The starting design is an antibody Fv with no well-defined position on its target, a gammaproteobacterial protein containing a DNA-binding helix-turn-helix domain. All structures and changes in binding described here are computed, not measured.

Target: MASPERQALLDALVRHRWQPGPAAQALGISRATLYRRVKQHGIEMPRAKREPACSSHGGNHGPAGSP

Starting design: VH: QVQLQESGPELVKPGASVKISCKASGYTFTDYPMSWVKQSNGKSLEWIGIIDPEDGYANYNQKFKGKATLTVDQASSTAYMQLNSLTSEDSAVYYCVRGKGLGNPFDYWGQGTTLTVSS VL: DIVLTQSPSSIYASLGERVTLTCKASQDIGNYLNWFQQKPGKSPKTLIYRSSNLEDGVPSRFSGGGSGQDYSLTISSLEFEDIGIYYCLQAYGTPWTFGGGTRLEIK

Backbone model:
Amino acid sequence: MASPERQALLDALVRHRWQPGPAAQALGISRATLYRRVKQHGIEMPRAKREPACSSHGGNHGPAGSP
Amino acid sequence: QVQLQESGPELVKPGASVKISCKASGYTFTDYPMSWVKQSNGKSLEWIGIIDPEDGYANYNQKFKGKATLTVDQASSTAYMQLNSLTSEDSAVYYCVRGKGLGNPFDYWGQGTTLTVSS
Amino acid sequence: DIVLTQSPSSIYASLGERVTLTCKASQDIGNYLNWFQQKPGKSPKTLIYRSSNLEDGVPSRFSGGGSGQDYSLTISSLEFEDIGIYYCLQAYGTPWTFGGGTRLEIK
């Protein structure tokens, strides 16, 4: 069947209606890490508007320490 | 094999800061996220946060935001936790814990670092 | 935050006895439940991940089960080295949270 990591990614994505912010938070990873792992496991993300607030300020990759 | 070696016990005064280290060996440091766990009174366990050593991104339990700062040094395969503005409530044993990712978050534990905050 | 309630808080059991510990979550956690053992004076040690998967090197007398909100750890035949405190942890959503522990003693 699917690998344990792939299944955990899918479970979180489905649980959070494929919203990358909430799914990444629930998994305890950055959104950048979520996208990287999803691509690595061949999971196809629905097309969604990228949130501009989290990615471009030269601090963290993903949410800036907020839940 | 896999080892997480934490820095030695700390005795500090209230208001100080401390930086606890966790030296990893026996595996590729950047492949596995690292968590920190607080154990109070020899029993209560609390997850502090997790850091991805590949990109340095950390997520925190809201309770510890402002108290704890997680960092890594890839070159030395070492994770760090800094605790600020120490009070007696910060007296505890602190563990670094390796994760194997989602669903298996804590597969190897460090030996623990005892922190005592007293005047 | 997801609350884990472990019961009983203490177990006194005889050598060779079958022992079952329980962990109840405040919501469905999708089998993202882990078990740890802490022997006196030692660091915690991982026993079981994702409800029922035995970590390498853990004796086969340990098993885990349950789903949804209700999880259990079973020791099929208690041995002296099993004395310690057992904790559950949910890794379903952050913050990851622990149960309060179950102390296991012989006799």
């Amino acid at each position: 069947m699917a690998s344990p990591e792939r299944q955990a990614l899918l479970d979180a994505l489905v649980r959070h209606r494929w919203q990358p912010g909430p799914a990444a938070q629930a998994l305890g990873i950055s959104r950048a890490t979520l996208y990287r792992r999803v691509k690595q496991h061949g999971i196809e993300m629905p097309r969604a508007k990228r949130e501009p607030a989290c990615s471009s300020h030269g601090g963290n990759h993903g949410p800036a320490g907020s839940p | 094999q896999v080892q997480l070696q934490e820095s030695g016990p700390e005795l500090v005064k209230p208001g100080a800061s401390v930086k606890i280290s966790c030296k990893a060996s026996g595996y590729t440091f950047t492949d596995y996220p690292m968590s920190w766990v607080k154990q109070s009174n020899g029993k209560s366990l609390e997850w502090i946060g997790i850091i991805d050593p590949e990109d340095g991104y950390a997520n925190y339990n809201q309770k510890f935001k402002g108290k704890a700062t997680l960092t890594v040094d890839q070159a030395s395969s070492t994770a760090y936790m800094q605790l600020n503005s120490l009070t007696s409530e910060d007296s505890a044993v602190y563990y670094c814990v390796r994760g194997k990712g989602l669903g298996n978050p804590f597969d190897y534990w460090g030996q623990g670092t005892t922190l005592t905050v007293s005047s | 935050d997801i609350v884990l309630t472990q019961s009983p808080s203490s177990i006194y059991a005889s050598l060779g006895e079958r022992v079952t510990l329980t962990c109840k979550a405040s919501q469905d956690i999708g089998n993202y439940l882990n078990w740890f053992q802490q022997k006196p004076g030692k660091s915690p040690k991982t026993l079981i991940y994702r409800s029922s998967n035995l970590e390498d090197g853990v004796p086969s007398r340990f098993s885990g089960g349950g789903s949804g909100q209700d999880y259990s750890l079973t020791i099929s035949s208690l041995e002296f080295e099993d004395i310690g405190i057992y904790y559950c942890l949910q890794a379903y959503g952050t913050p990851w949270t622990f149960g309060g522990g179950t102390r296991l003693e012989i006799k």

Binder residues are marked HC (heavy chain) or LC (light chain), and unmarked residues belong to the target. Numbering is sequential along each chain.

## Mutant 1

HC G103E, in CDR-H3, is predicted to be deleterious. A flexible glycine gives way to an acidic side chain, but the Fv has no settled position before or after, so contacts cannot explain the result. The starting design remains the current lead.

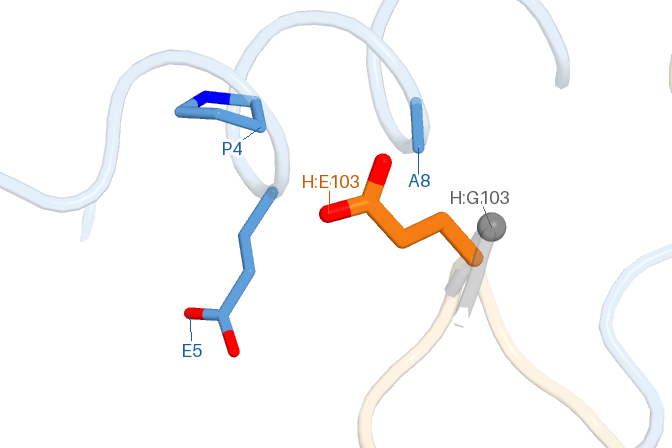
HC G103E near Pro4, Glu5 and Ala8, with the old residue in gray, the new side chain in orange and target residues in blue. Each close-up shows one of several predicted models, with close polar atoms joined by dashes; some don't hold up in repeat predictions, and the text doesn't count them.

## Mutant 2

LC G93D gives a better predicted binder and is carried forward. The Fv now takes up a defined position, with the new CDR-L3 aspartate resting against Ala26. Replacing glycine may restrict the loop, and a negative charge plausibly suits the neighborhood of Arg15 and His16.

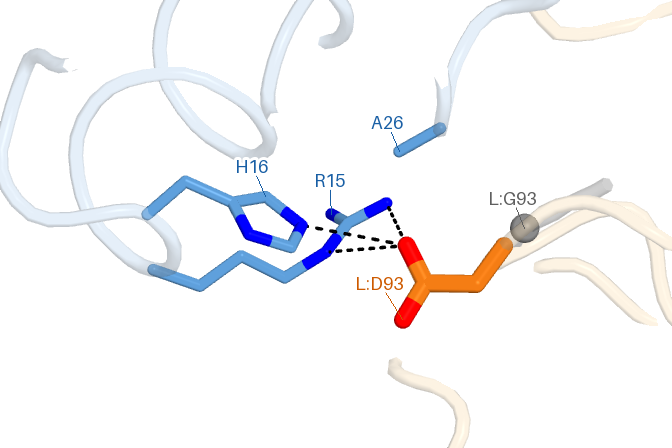
LC G93D with target residues Arg15, His16 and Ala26.

## Mutant 3

With HC N59S, LC Y92V and LC D93H, the modelled interaction gets much weaker. In the current lead, HC Asn59 lies against Gly28, LC Asp93 against Ala26, and LC Tyr92 against Arg15, to which its backbone also hydrogen-bonds. The mutant cannot be placed reliably. Losing the acid near Arg15 is a possible cause, though the other mutations may contribute.

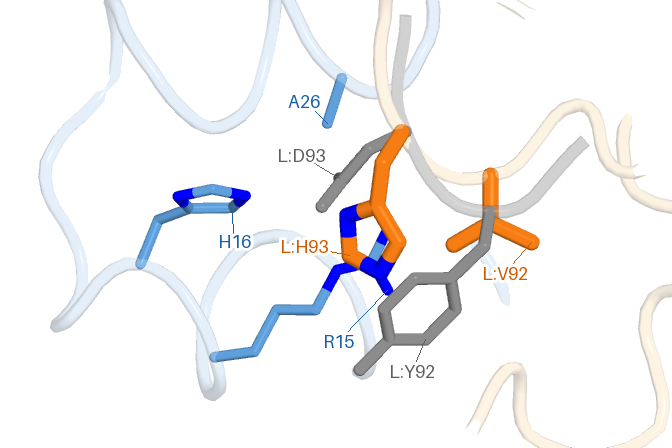
LC Y92V and D93H, laid onto the current lead's pose beside Arg15, His16 and Ala26.

## Mutant 4

HC Y57M is predicted to destabilize the complex. The CDR-H2 tyrosine rests on Ile29 and Ser30 in a target loop, whereas methionine finds no lasting contact and the Fv shifts. A flat, rigid ring probably covers this loop better than a flexible chain does.

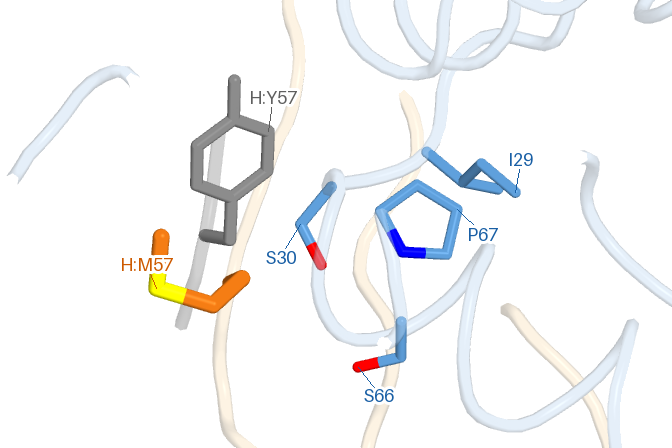
HC Y57M with Ile29, Ser30, Ser66 and Pro67.

## Mutant 5

Combining HC Y57L, LC D93H and LC W96I yields a far poorer predicted binder. It lacks the ring over Ile29 and Ser30, the aspartate against Ala26, and the CDR-L3 indole that grazes Ala26, Leu27 and Gly28. Its position becomes uncertain, and the loss cannot be assigned to any one mutation.

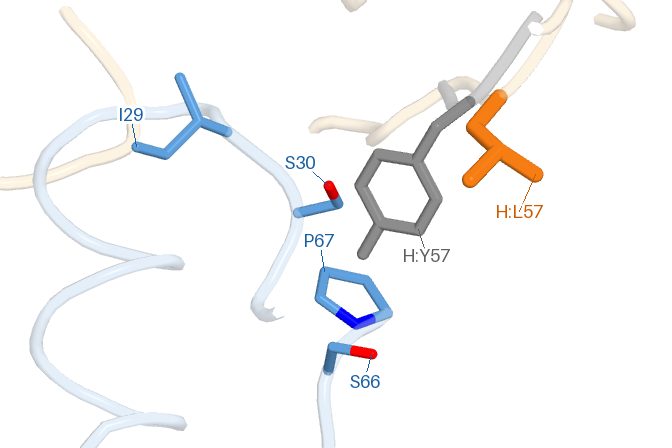
HC Y57L, overlaid on the current lead's pose near Ile29 and Ser30.

## Mutant 6

Together, HC Y32H, L102F and G103E are predicted to stabilize the complex greatly, and all three enter the current lead. In CDR-H3, HC Phe102 keeps the leucine's contacts with Glu5, Leu9 and Ile29 and extends to Ala8 and Leu27, suggesting a fuller fit to this largely nonpolar patch. HC Glu103 reaches Pro4, where glycine had no steady partner. HC position 32, in CDR-H1, makes no lasting contact with either side chain. HC G103E was unfavorable in the starting design, so its effect may depend on the surrounding sequence.

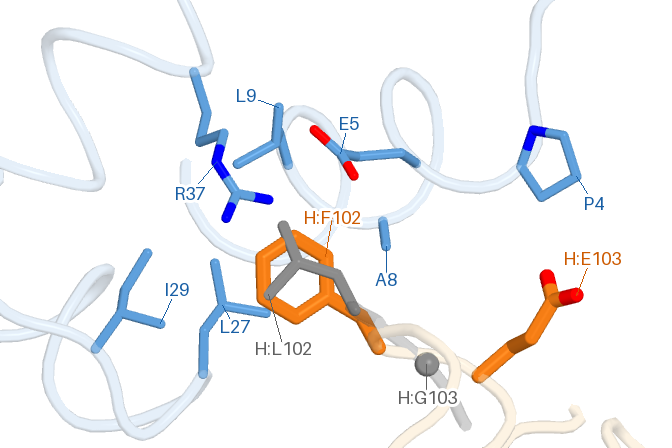
HC L102F and G103E with Pro4, Glu5, Ala8, Leu9, Leu27 and Ile29.

## Mutant 7

The modelled interaction gets weaker with LC W96F. Both rings only brush Ala26 and Leu27, so the local contacts say little. Elsewhere, LC Asp93 loses a hydrogen bond it makes to His16 in the current lead, while HC Asp52 gains one to Thr33. The larger indole may help position CDR-L3.

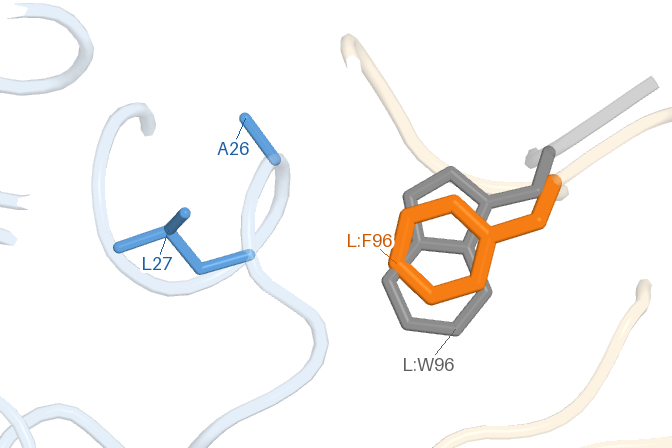
LC W96F beside Ala26 and Leu27.

## Mutant 8

The set HC Y57K, HC F102Y and LC Y92T is predicted to be strongly deleterious. HC Lys57 leaves Ile29 and only skims Ser30. HC Tyr102 brings a hydroxyl to the nonpolar patch and loses Ala8, and LC Thr92 touches Arg15 without the backbone hydrogen bond. HC Asn59 trades its bond to Gln25 for one to the Gly28 backbone, and LC Trp96 gains one to the Ala26 backbone, but these evidently do not compensate.

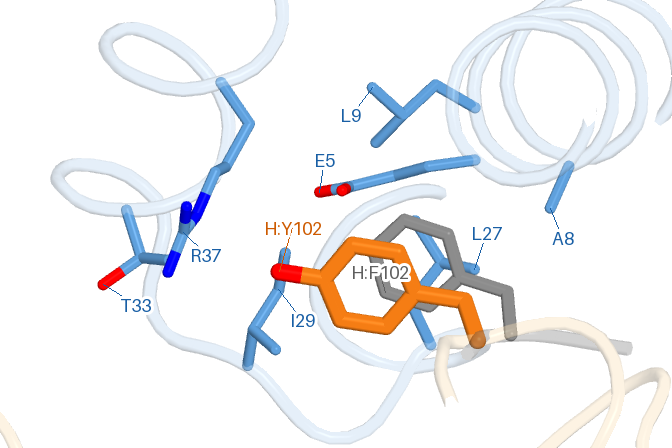
HC F102Y near Ala8, Leu9, Leu27 and Ile29, with the current lead laid onto the mutant's pose.

## Mutant 9

The reversion HC E103G makes a poorer predicted binder. Glycine gives up Pro4 and lightly touches Ala8 and Leu27 as the Fv shifts. Although new contacts form with Thr33 and Arg37, HC Phe102 loses Ala8, HC Asn59 its bond to Gln25, and LC Asp93 a salt bridge with Arg15. In this background the glutamate therefore helps, perhaps by holding an orientation that suits the other loops.

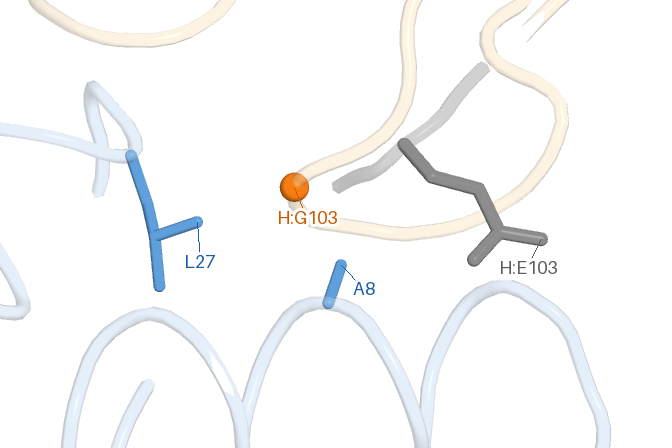
HC E103G near Ala8 and Leu27, with the current lead laid onto the mutant's pose.

## Mutant 10

With HC D55E, N59Q and D107G, the modelled interaction gets stronger, and this mutant becomes the current lead. HC Glu55 hydrogen-bonds to Ser30 and Thr33, which the aspartate scarcely reached. HC Gln59 lies against Gln25 and bonds to its backbone, where the asparagine bonded to Gln25 and touched Gly28. An extra methylene may give both CDR-H2 residues a more suitable reach. HC position 107, in CDR-H3, has no steady contact before or after, while LC Trp96 settles onto Leu27 and Gly28.

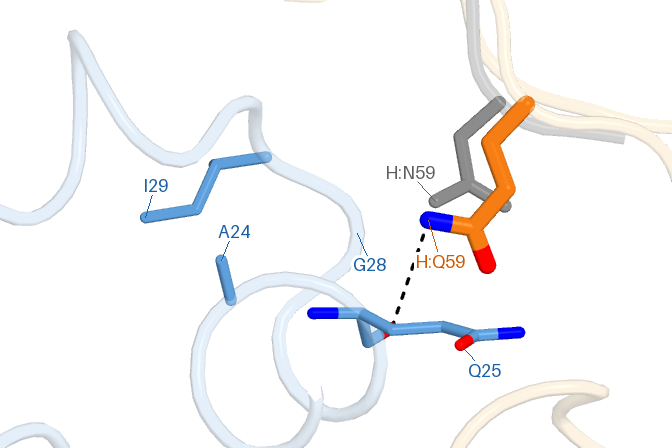
HC N59Q with Ala24, Gln25, Gly28 and Ile29.

## Mutant 11

HC E55G, HC Q59H and LC R50Y are predicted to destabilize the complex severely. Each removes a polar interaction. HC Gly55 has no side chain to offer Ser30 and Thr33, and HC His59 touches Gln25 without bonding to its backbone. In CDR-L2, the salt bridge from LC Arg50 to Asp11 gives way to a glancing tyrosine contact.

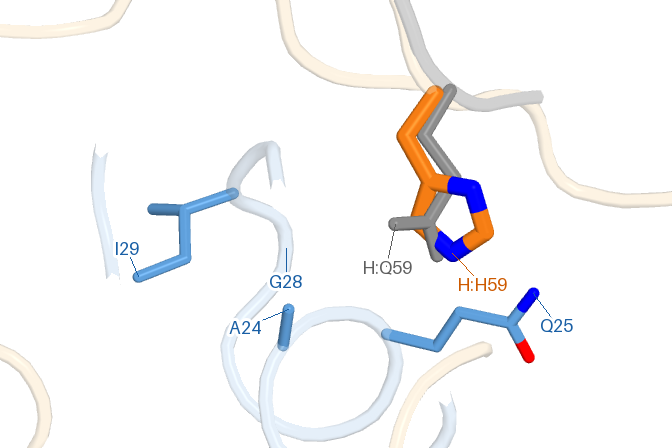
HC Q59H with Ala24, Gln25, Gly28 and Ile29.

## Mutant 12

The mutant bearing HC Q59N, LC D93L and LC T94S is a much poorer predicted binder, with no reliable placement. In the current lead, LC Asp93 pairs with Arg15 and hydrogen-bonds to His16, neither of which a leucine side chain can do. LC Thr94 bonds to the backbone of Gln25 and Ala26, and HC Gln59 also engages Gln25. Losing the carboxylate is the most drastic chemical change, though it is not tested alone.

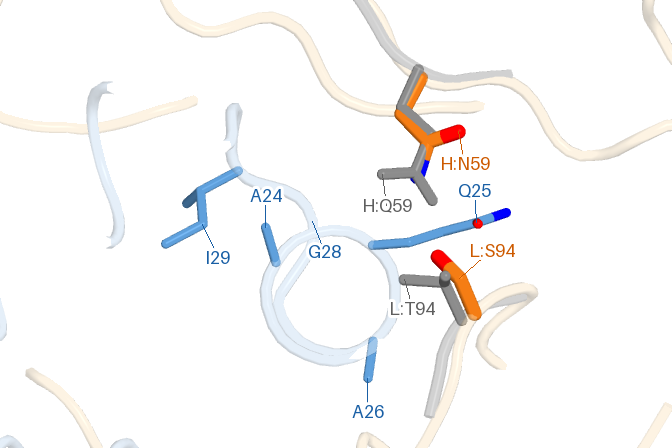
HC Q59N and LC T94S, overlaid on the current lead's pose near Gln25, Ala26 and Gly28.

## Mutant 13

HC I50V, HC E55D and LC Y92W are jointly predicted to be deleterious. HC Val50 still meets Gly28 and LC Trp92 preserves the interactions with Arg15, but the shorter HC Asp55 holds Ser30 without Thr33. CDR-L3 loosens around Ala26, and LC Tyr32 leaves Ala8. New hydrogen bonds from HC Asp31 and HC Asp52 apparently fail to offset these losses.

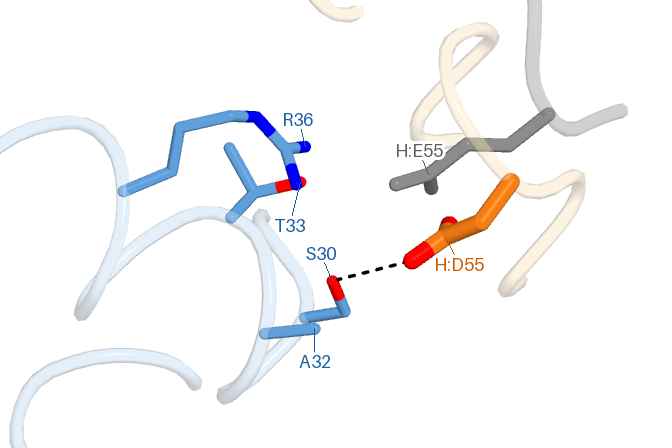
HC E55D with Ser30, Ala32, Thr33 and Arg36.

## Mutant 14

After HC E55Y, LC Y32I and LC R50H, the modelled interaction gets far weaker, and the Fv has no clear position. In the current lead, LC Tyr32 of CDR-L1 contacts Ala8 and hydrogen-bonds to Asp11, which also pairs with LC Arg50. Isoleucine and a mostly uncharged histidine are likely poor partners for that acid. The carboxylate serving Ser30 and Thr33 disappears at the same time.

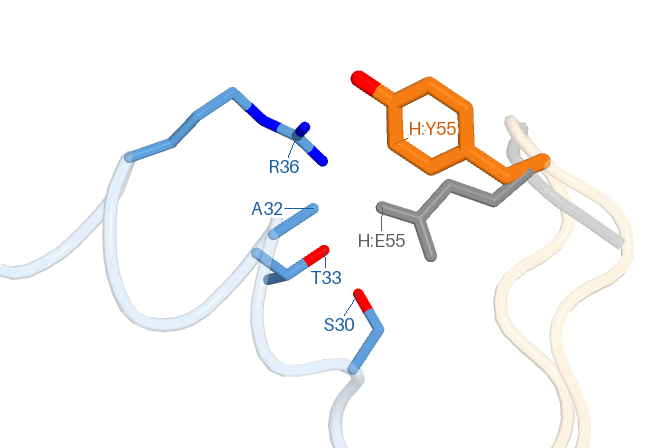
HC E55Y, laid onto the current lead's pose beside Ser30, Thr33 and Arg36.

## Mutant 15

The combination of HC Y57F, HC Q59E and LC Y92I is predicted to be roughly neutral, and the current lead stays. HC Phe57 still covers Ile29 and Ser30, suggesting that the ring matters more than the hydroxyl. HC Glu59 and LC Ile92 remain against Gln25 and Arg15, respectively, but lose their hydrogen bonds. New bonds to Arg15 from LC Gln27 and the LC Asp28 backbone may make up the difference.

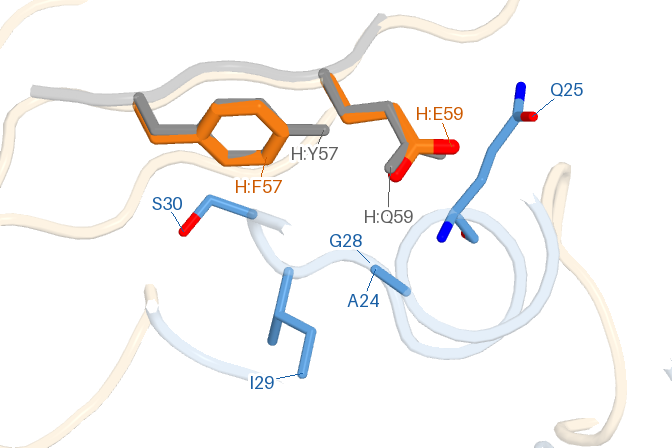
HC Q59E and Y57F with Gln25, Gly28, Ile29 and Ser30.

## Mutant 16

LC Y32W, Y92P and D93M produce a far poorer predicted binder, whose placement is uncertain. The hydroxyl of LC Tyr32, a partner of Asp11, is gone, as is the carboxylate facing Arg15 and His16. Proline removes the ring beside Arg15 and may also distort the CDR-L3 backbone that bonds to it.

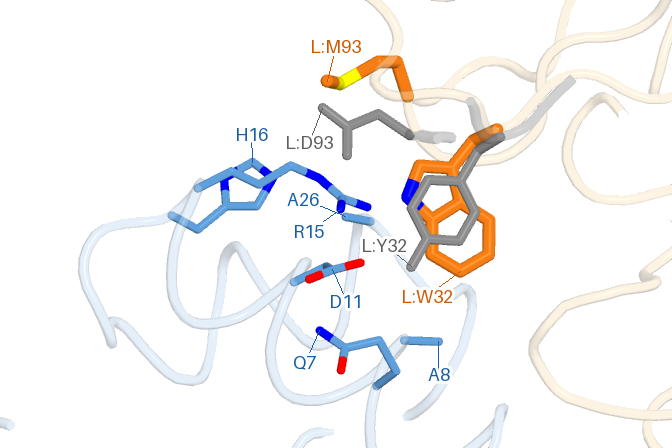
LC Y32W and D93M, overlaid on the current lead's pose near Ala8, Asp11, Arg15, His16 and Ala26.

## Mutant 17

LC W96F, now in the background of mutant 10, is predicted to destabilize the complex greatly. The tryptophan sits against Leu27 and Gly28, whereas phenylalanine only grazes Ala26 and Leu27, and HC Glu55 loses its bond to Thr33. The penalty is larger than in mutant 7, plausibly because the indole now has closer contacts to lose.

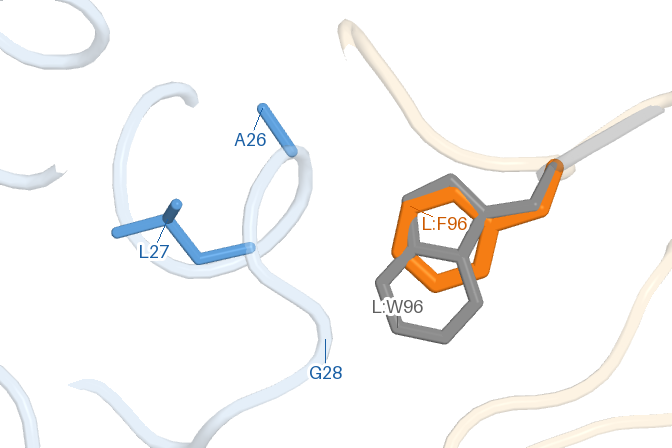
LC W96F beside Ala26, Leu27 and Gly28.

## Mutant 18

HC E55Y, LC D93E and LC W96L are predicted to be highly deleterious together, leaving the Fv without a defined position. The acid bonding to Ser30 and Thr33 is lost, along with the indole on Leu27 and Gly28. LC Glu93 keeps the charge that paired with Arg15, and whether its extra length does harm cannot be separated from the other changes.

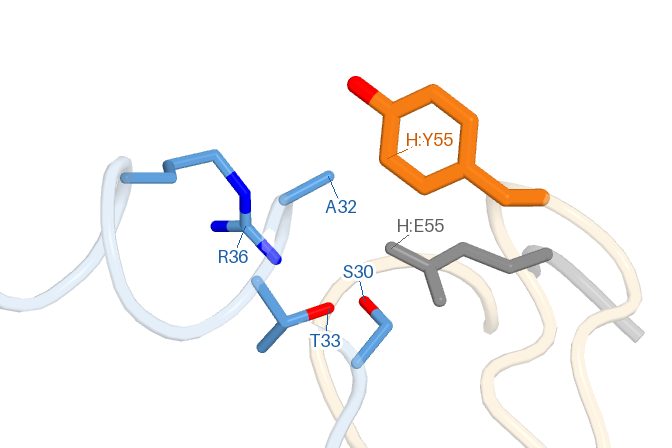
HC E55Y with Ser30, Ala32, Thr33 and Arg36.

## What the target favors

The best design is mutant 10, which carries HC Y32H, D55E, N59Q, L102F, G103E and D107G, together with LC G93D. It is a far better predicted binder than the starting design, and its interface is modelled with moderate confidence.

Final design: VH: QVQLQESGPELVKPGASVKISCKASGYTFTDHPMSWVKQSNGKSLEWIGIIDPEEGYAQYNQKFKGKATLTVDQASSTAYMQLNSLTSEDSAVYYCVRGKGFENPFGYWGQGTTLTVSS VL: DIVLTQSPSSIYASLGERVTLTCKASQDIGNYLNWFQQKPGKSPKTLIYRSSNLEDGVPSRFSGGGSGQDYSLTISSLEFEDIGIYYCLQAYDTPWTFGGGTRLEIK

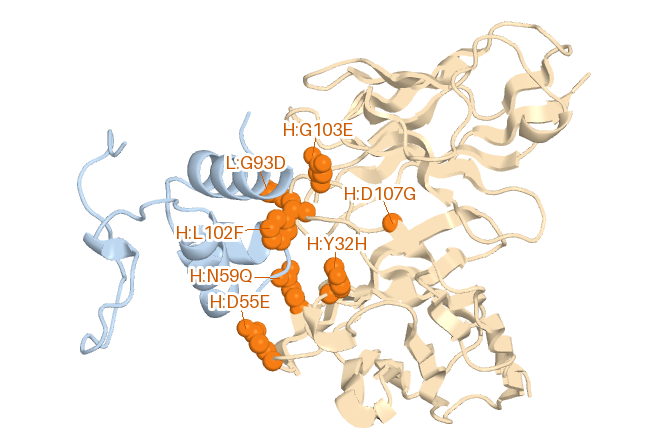
The final complex, with the target in pale blue, the binder in pale orange and side chains that differ from the start as orange spheres.

The predictions favor aromatic side chains around the target's Leu27 to Ser30 stretch. HC Phe102 covers the patch that Leu27 and Ile29 form with Ala8 and Leu9, a ring at HC 57 lies over Ile29 and Ser30, and LC Trp96 meets Leu27 and Gly28, with HC Ile50 also touching Gly28. Once this interface is established, glutamate is preferred to glycine at HC 103.

Around that center, they favor polar partners of matching charge and reach: LC Asp93 for Arg15 and His16, LC Arg50 and LC Tyr32 for Asp11, and HC Glu55 for Ser30 and Thr33. LC Thr94 and HC Gln59 engage the target backbone around Gln25, and LC Tyr92 flanks Arg15, although HC 59 and LC 92 appear to allow some variety.

Single mutations support the choices at HC 57, HC 103, LC 93 and LC 96, while the rest are inferred from contacts and combined changes. The predictions argue against replacing the ring at HC 57 with a nonaromatic chain, shrinking LC Trp96, or removing the charged groups at HC 55, LC 50 and LC 93.